# Redesigning a minibinder for an ASCH domain-containing protein

An isoleucine sits beside an arginine on a surface loop of the target, an ASCH domain-containing protein from Actinomycetes. The site continues across strands that mix leucines with charged residues, and on to a helix and its adjoining loop.

Target sequence: MPNAPVDHAAAHALWEAYRSAHPDRATDLEPPSVEVFGDHPELTDELLGLVLDGTKRATAALVAEFAAEGQPLPRIGGHWIACDSTGRPRVILRSTELRLAAFDEVDDRFAYDEGEDDRSLASWRENHRRYWQRVTATLGFEWTEQHEIVLERFEVAWRAD

Starting binder, a helical protein of 77 residues: MTPEEILEKLKKKHPEVFEEFFEELLEELRKIMDENPGLTAPQIVINHLIIVYYRNLKSPNAEKIRKVVREYLKEVE

The predicted pose of the binder on its target:
């Protein structure tokens, strides 16, 4: 079962509330991207839950994912909005660090900060290999461990609740 | 070292990568600095170089830009 479409009107309203409360921080020149973590409801809601409880402070995506979707990269100091599997926006995230790495260059510190599963590098590699095999197949290109990965650290800037 | 000084040093090391668009890169860097006064100079430069690489993925210079980005990341890690 796929994720529901993101609710762009609700995302806009959340952004305006944040911008109204913190105009000095919400300085993005363009509307923030509205996205979900993962690729299906159970994973999306699990990963979002880890963000909301403070465990997950990082995320990784392929450069080729961004390119295939025609999406801009996050930028340090910029924001994006994460929705749950029902398409409801739940949190505004502020990017604090970007790095570029190959799969085998991701280290145990980043795996820990991404906060998924048992937070180990071994689990990170196994789960992300499976995830990117699905993603690249969906996007129509071959998965290899030579794909470049955008590693992003972030903080929660604003909550819907 | 300021973000501008770091970028000037990178240009000197890799002139054939940056020669054509260096002034535009400096202008963009200054905007990032103004928007993010709490970031360190390496953080600003890394963010900028990754975005420049992404913008140029289809360029014949993409691989050269990638190498500069990767080399700089190793220096600051």
């Amino acid at each position: 079962m796929p994720n529901a479409p993101v609710d762009h009107a609700a995302a806009h309203a959340l952004w305006e509330a944040y911008r109204s409360a913190h105009p000095d921080r919400a300085t993005d020149l363009e509307p923030p991207s509205v996205e979900v973590f993962g690729d299906h409801p159970e994973l999306t809601d699990e990963l979002l839950g880890l963000v909301l409880d403070g465990t997950k402070r990082a995320t990784a995506a392929l450069v080729a994912e961004f390119a295939a979707e025609g999406q801009p990269l996050p930028r340090i100091g910029g924001h994006w909005i994460a929705c749950d599997s029902t398409g409801r926006p739940r949190v505004i995230l502020r990017s604090t660090e970007l790095r570029l790495a190959a799969f085998d260059e991701v280290d145990d510190r980043f795996a820990y900060d991404e906060g998924e599963d048992d937070r180990s590098l071994a689990s990170w590699r196994e789960n992300h290999r499976r995830y990117w095999q699905r993603v690249t197949a969906t996007l129509g290109f071959e998965w290899t461990e030579q794909h470049e990965i955008v590693l992003e650290r972030f903080e929660v800037a604003w909550r819907a609740d | 070292m300021t973000p501008e000084e770091i970028l000037e040093k990178l240009k000197k090391k890799h002139p054939e990568v940056f020669e054509e668009f260096f002034e535009e890169l400096l202008e963009e860097l200054r905007k990032i600095m103004d928007e993010n006064p709490g970031l360190t100079a390496p953080q600003i430069v890394i963010n900028h170089l990754i975005i420049v690489y992404y913008r140029n993925l289809k360029s014949p210079n993409a691989e050269k830009i990638r190498k500069v980005v990767r080399e700089y990341l190793k220096e600051v890690e």

Plausible as they may be, all structures and binding effects here are computed rather than measured.

The binder meets the target mainly through its fourth and fifth helices. Every mutation is in the binder, and each trial is built on and compared with the best design so far.

## Trial 1: L73I

For L73I, the model expects binding to hold. Binder L73, on helix 5, rests against target L100, and isoleucine does the same, while binder R70 gains a salt bridge to target E148. This hydrophobic contact seems indifferent to where the side chain branches. The mutation is not kept.

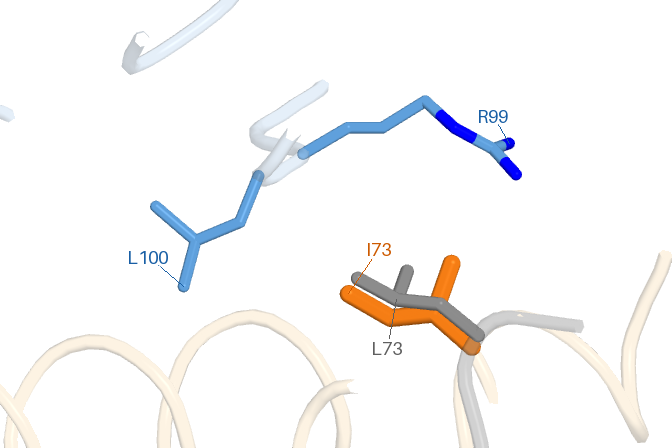
L73I near target R99 and L100, with the old side chain in gray, the new one in orange and target residues in blue. Here and below, any dashes link polar atoms that lie close in one sampled model; a bond that most other predictions lack is treated as absent in the text.

## Trial 2: Y53R

There is reason to expect that Y53R makes binding much weaker. Binder Y53, on helix 4, lies against target L100 and E148 and hydrogen-bonds to the glutamate. With arginine, the binder cannot be placed reliably. Arginine could in principle pair with E148, but it probably replaces the ring's packing poorly. Y53 stays.

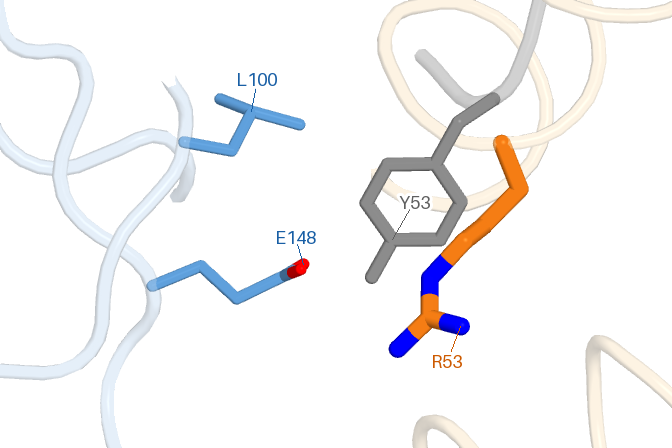
Y53R beside target L100 and E148.

## Trial 3: N47V

In brief, the prediction for N47V is much worse. Binder N47, on helix 4, touches target I76 and hydrogen-bonds to its backbone. Valine's side chain cannot form that bond, and the variant has no dependable pose. The asparagine, which may fix the helix against the target loop, is retained.

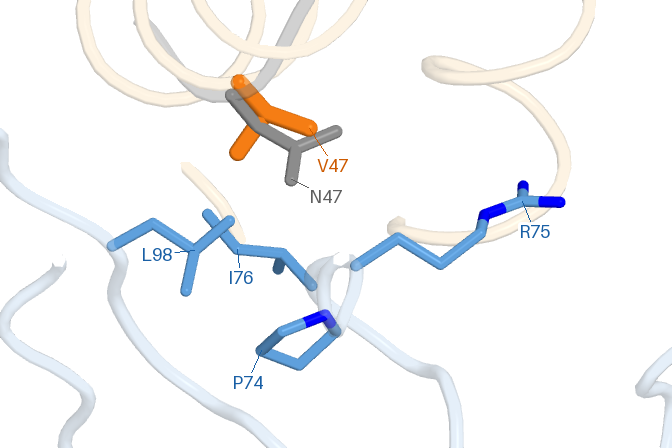
N47V, overlaid on the earlier pose, with target P74, R75, I76 and L98.

## Trial 4: Y54V

The Y54V variant shows far poorer predicted binding. Binder Y54, on helix 4, nestles among target V63, F66, A67, P72 and L73 and hydrogen-bonds to the backbone of F66, A67 and Q71. Valine, short and lacking a hydroxyl, makes no lasting contact.

The binder also shifts. Its N47 leaves target I76 for R99, its I50 loses target L98, and its I44 and H48 meet target E97 and R75, respectively. This suggests that Y54 anchors the whole arrangement, and it stays.

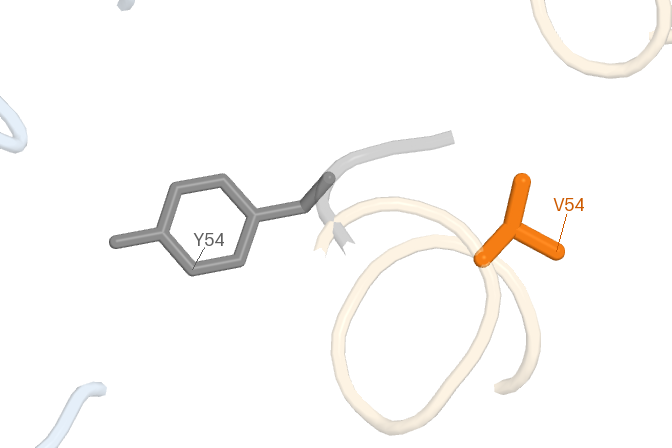
Y54V, with the old binder overlaid on the new pose and no target residue near enough to draw.

## Trial 5: Y53K

Following Y53K, the modelled complex shows severely impaired binding. No trustworthy pose remains to replace the tyrosine's contacts with target L100 and E148. As with arginine, a flexible, positively charged chain seems a poor substitute for a ring, even beside a glutamate. The mutation is dropped.

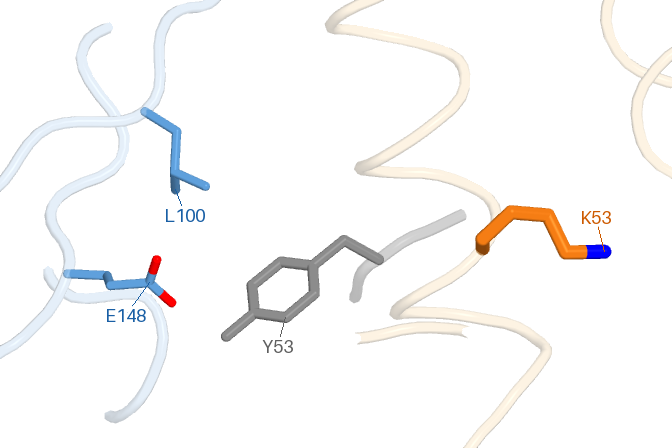
Y53K, overlaid on the earlier pose, with target L100 and E148.

## Trial 6: I51L and L57E

For I51L with L57E, the model expects binding to fall sharply. Binder I51, on helix 4, touches target R75, while binder L57, in the following loop, covers target V63. The variant's placement is uncertain. A charge against that valine could be costly, but the effects of the two mutations cannot be separated. Neither is kept.

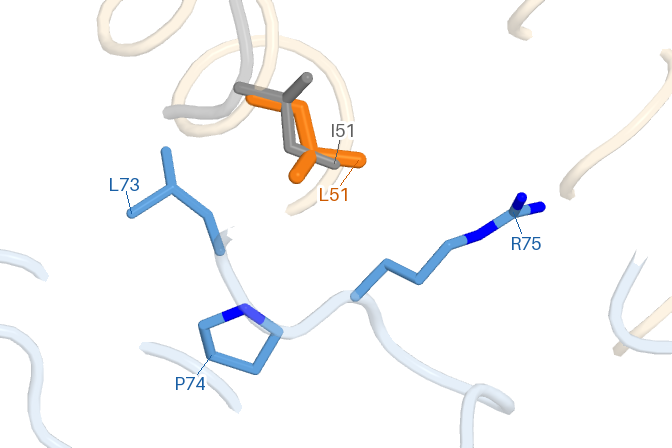
I51L near target L73, P74 and R75.

## Trial 7: I50E

There is reason to expect that I50E makes binding neither stronger nor weaker. Binder I50, on helix 4, lies across target L98, R99 and L100. Glutamate gives up L98 but adds a salt bridge to R99 and a hydrogen bond to the L100 backbone.

Among other adjustments, binder E77 loses its own salt bridge to target R99, binder R70 comes close to that like charge, and binder N47 loses its backbone hydrogen bond. Gains and losses appear to cancel, and the starting design remains the best so far.

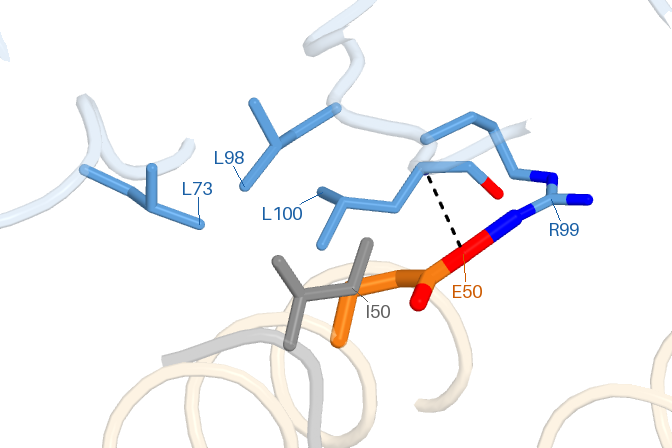
I50E among target L73, L98, R99 and L100.

## Trial 8: Y53V

Put briefly, the forecast for Y53V is much worse. The variant cannot be positioned with confidence. Valine is hydrophobic, but it is probably too short to span target L100 and E148 as tyrosine does, and its side chain offers no hydrogen bond. It is discarded.

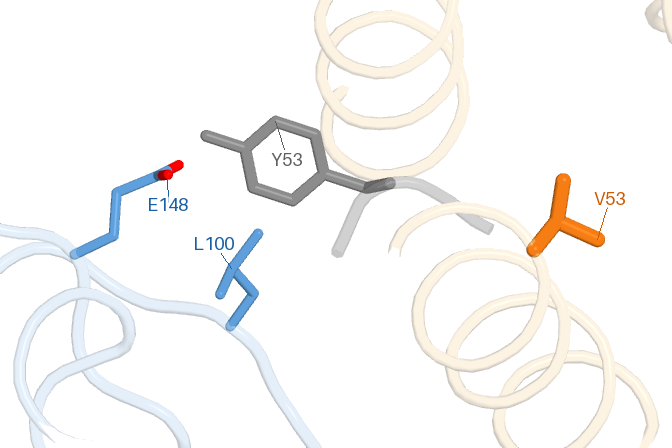
Y53V, overlaid on the earlier pose, with target L100 and E148.

## Trial 9: I46L and Y53N

The variant carrying I46L and Y53N shows far poorer computed binding. Beforehand, binder I46 on helix 4 only grazes target L98, whereas Y53 engages target L100 and E148. Afterward, no reliable pose emerges. Earlier trials make the missing ring the likelier cause, although I46L may contribute. Both are set aside.

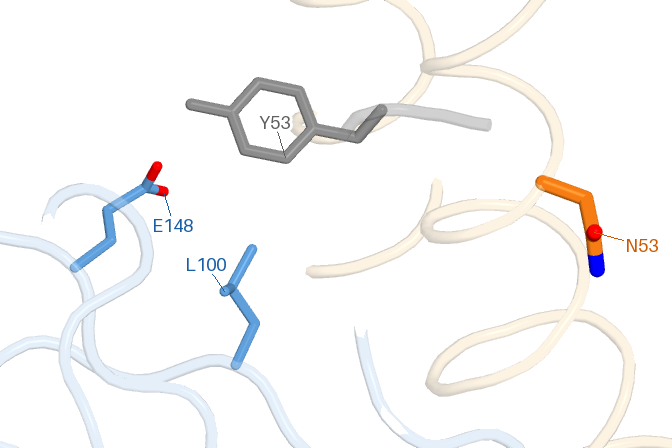
Y53N, overlaid on the earlier pose, with target L100 and E148.

## Trial 10: L57N

Following L57N, predicted binding is greatly impaired. The binder's loop leucine rests on target V63, and with asparagine the binder has no well-defined placement. The two side chains are similar in size but differ in polarity, so this contact appears to need a nonpolar partner. That reading also fits trial 6. L57 stays.

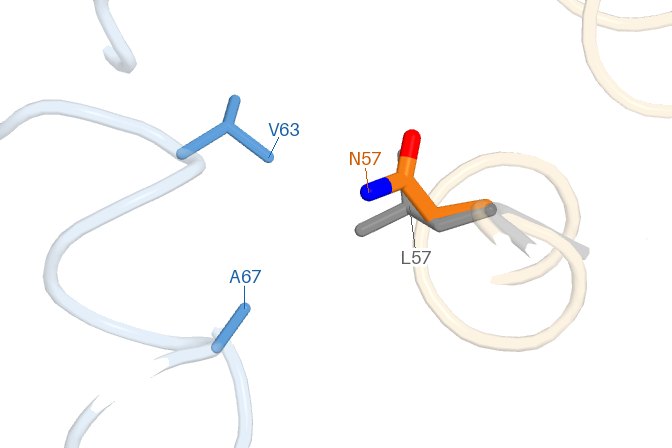
L57N beside target V63 and A67.

## Trial 11: R70H

For R70H, the model expects binding to stay about level. Binder R70, on helix 5, forms a salt bridge with target E105. Histidine instead leans on target L100 and hydrogen-bonds to E148, apparently an even exchange. The best design so far is unchanged.

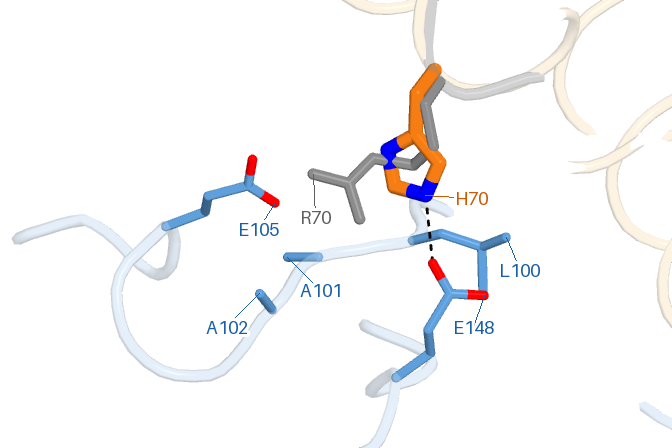
R70H with target L100, A101, A102, E105 and E148.

## Trial 12: N47I and Y54W

There is reason to expect that N47I and Y54W together make binding much weaker. Both replace helix 4 side chains that hydrogen-bond to the target's backbone, N47 at I76 and Y54 at F66, A67 and Q71. No convincing pose results. Isoleucine lacks the amide, and tryptophan is bulkier than tyrosine and lacks its hydroxyl, so either could be responsible. Neither is carried forward.

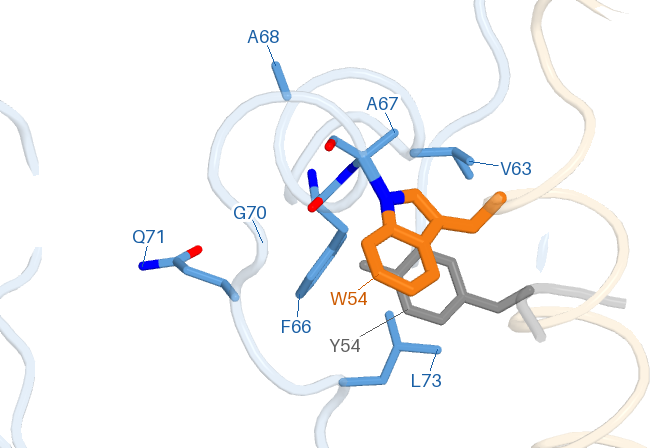
Y54W among target residues including V63, F66, A67, Q71 and L73.

## Trial 13: Q43I and Y53K

In short, Q43I with Y53K is predicted to be far worse. Binder Q43, on helix 4, only brushes target I76 and T96, and the variant's contacts cannot be assigned reliably. Since Y53K alone has a similar outcome, this trial says little about Q43I. Both are dropped.

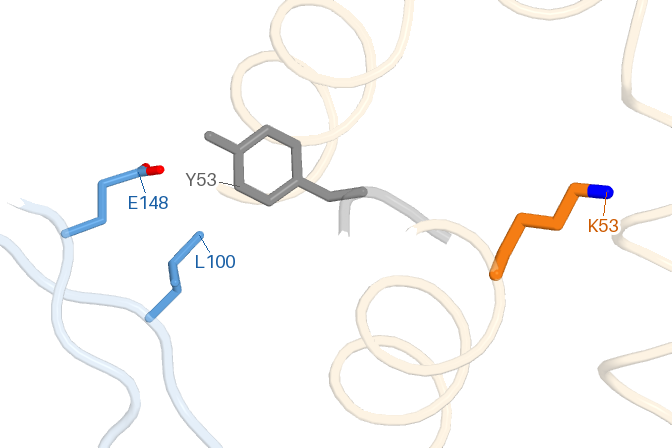
Y53K, overlaid on the earlier pose, with target L100 and E148.

## Trial 14: N36E

The N36E variant shows better predicted binding. Binder N36, in the loop after helix 3, hardly reaches target I76, G77 and R94. Glutamate, longer and negatively charged, forms a salt bridge with target R75.

Binder Q43 and I46 also settle onto target I76, while binder I50 trades target R99 and L100 for target L73. The new charge pair may help seat helix 4 against the target loop. This variant becomes the best design so far.

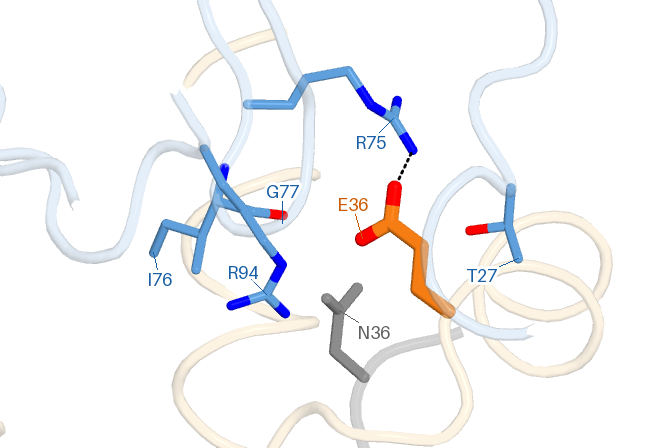
N36E with target T27, R75, I76, G77 and R94.

## Trial 15: E77W

Following E77W, the modelled complex shows essentially unchanged binding. The binder's last residue gives up its salt bridge with target R99. Tryptophan instead spreads over target I76, E97 and R99 and hydrogen-bonds to the L98 backbone. The added packing seems only to repay the lost charge pair, and E77 stays.

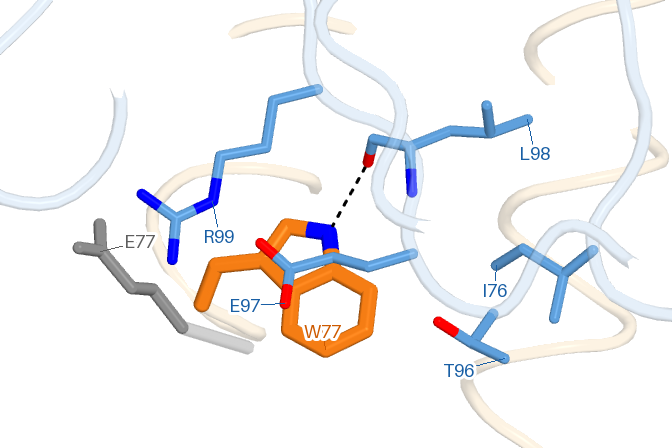
E77W with target I76, T96, E97, L98 and R99.

## Trial 16: Q43Y

For Q43Y, the model expects binding to fall steeply. Binder Q43 now rests on target I76, but tyrosine lies against target E97 and R99 instead. Binder I46 also loses I76, binder I50 moves from target L73 to L100, and binder R70 loses L100. Although binder I51 regains target R75, the large ring appears to disturb the fit around I76. It is not kept.

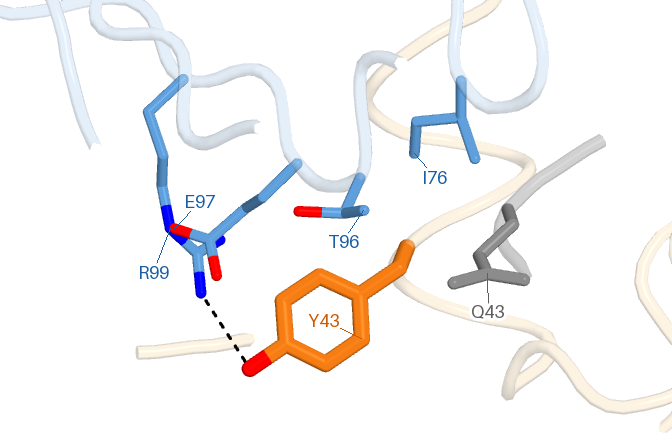
Q43Y with target I76, T96, E97 and R99.

## Trial 17: I50L and Y53H

There is reason to expect that I50L with Y53H makes binding stronger. At binder position 50, leucine keeps target L98 and exchanges target L73 for L100. At position 53, tyrosine's packing against target V63, L100 and E148 gives way to a histidine that touches and hydrogen-bonds to E148. Binder R66 loses its salt bridge to that glutamate.

Unlike the earlier replacements for Y53, histidine preserves an aromatic ring with a polar group, and leucine may cover the surface it vacates on L100. Neither mutation is tested alone, so the credit belongs to the pair. Both join N36E in the best design so far.

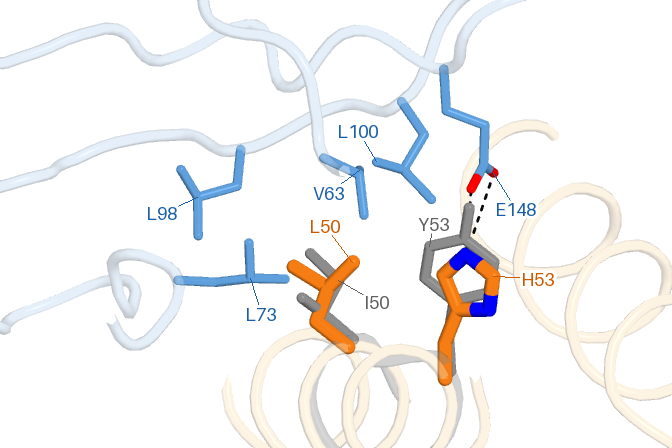
Y53H and I50L with target V63, L73, L98, L100 and E148.

## Trial 18: K9E

In a word, the prediction for K9E is neutral. Position 9 lies on binder helix 1, where neither lysine nor glutamate makes a persistent contact with the target. The charge reversal is not kept.

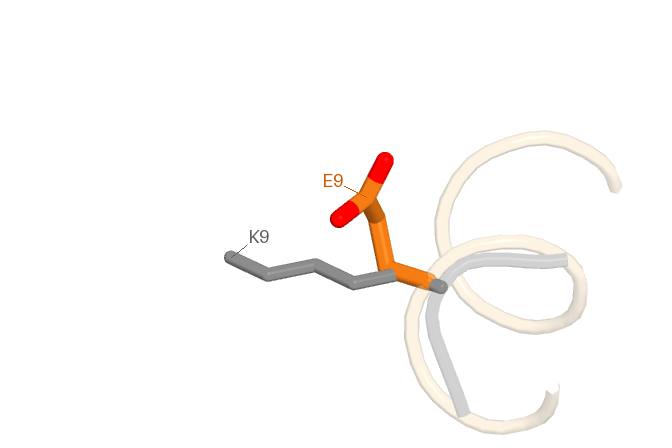
K9E, with no target residue near enough to draw.

## Trial 19: I51E

The I51E variant shows better computed binding. At this stage binder I51 only skims target R75, and glutamate does no more, so the contacts do not explain the gain. Longer-range attraction to the arginine is possible, but no salt bridge appears. The mutation is kept.

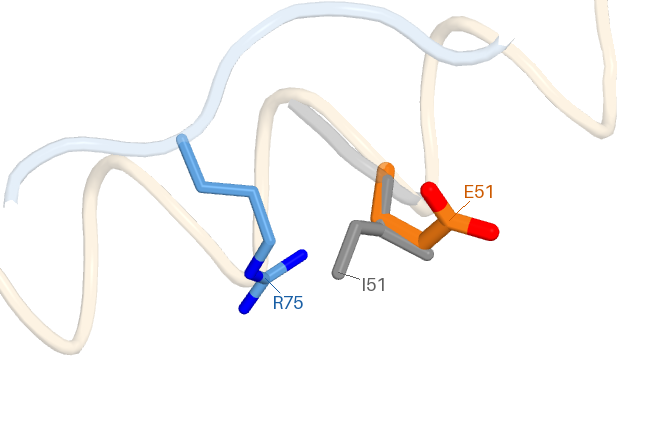
I51E beside target R75.

## The final design

The best design overall carries N36E, I50L, I51E and Y53H. It is predicted to bind far better than the starting design, and its interface is modelled with confidence.

Final sequence: MTPEEILEKLKKKHPEVFEEFFEELLEELRKIMDEEPGLTAPQIVINHLLEVHYRNLKSPNAEKIRKVVREYLKEVE

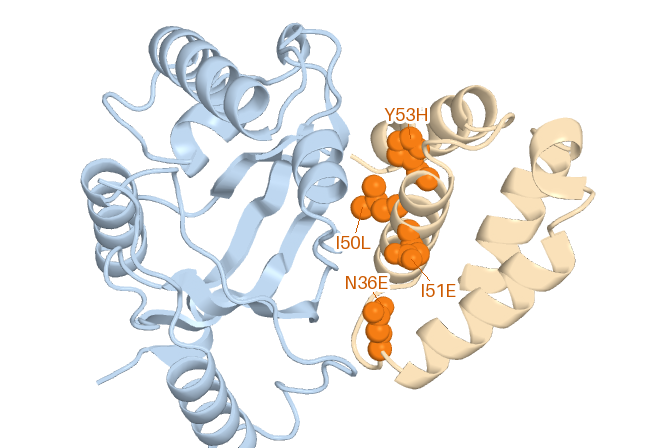
The final complex, with the target in pale blue, the binder in pale orange and the side chains that differ from the start as orange spheres.

## What this target wants from a binder

The predictions favor an interface carried by binder helix 4. Tyrosine at position 54 fits between target V63, F66, A67 and the adjoining loop, while asparagine at 47 holds target I76. Both combine packing with hydrogen bonds to the target's backbone. Position 53 appears to need an aromatic ring able to hydrogen-bond to target E148, either tyrosine or, alongside leucine at 50, histidine. Just past the helix, leucine at 57 gives target V63 a nonpolar partner.

Around this core, the predictions favor binder L39, Q43 and I46 gathered on target I76, and glutamates at binder positions 36 and 51 near target R75. Position 50 and positions 70, 73 and 77 toward the binder's end are more forgiving, each accepting a different side chain with little predicted change.

The changes to avoid, on these predictions, are a ringless side chain at 53, valine at 47 or 54, a polar residue at 57, and a bulky ring such as tyrosine at 43.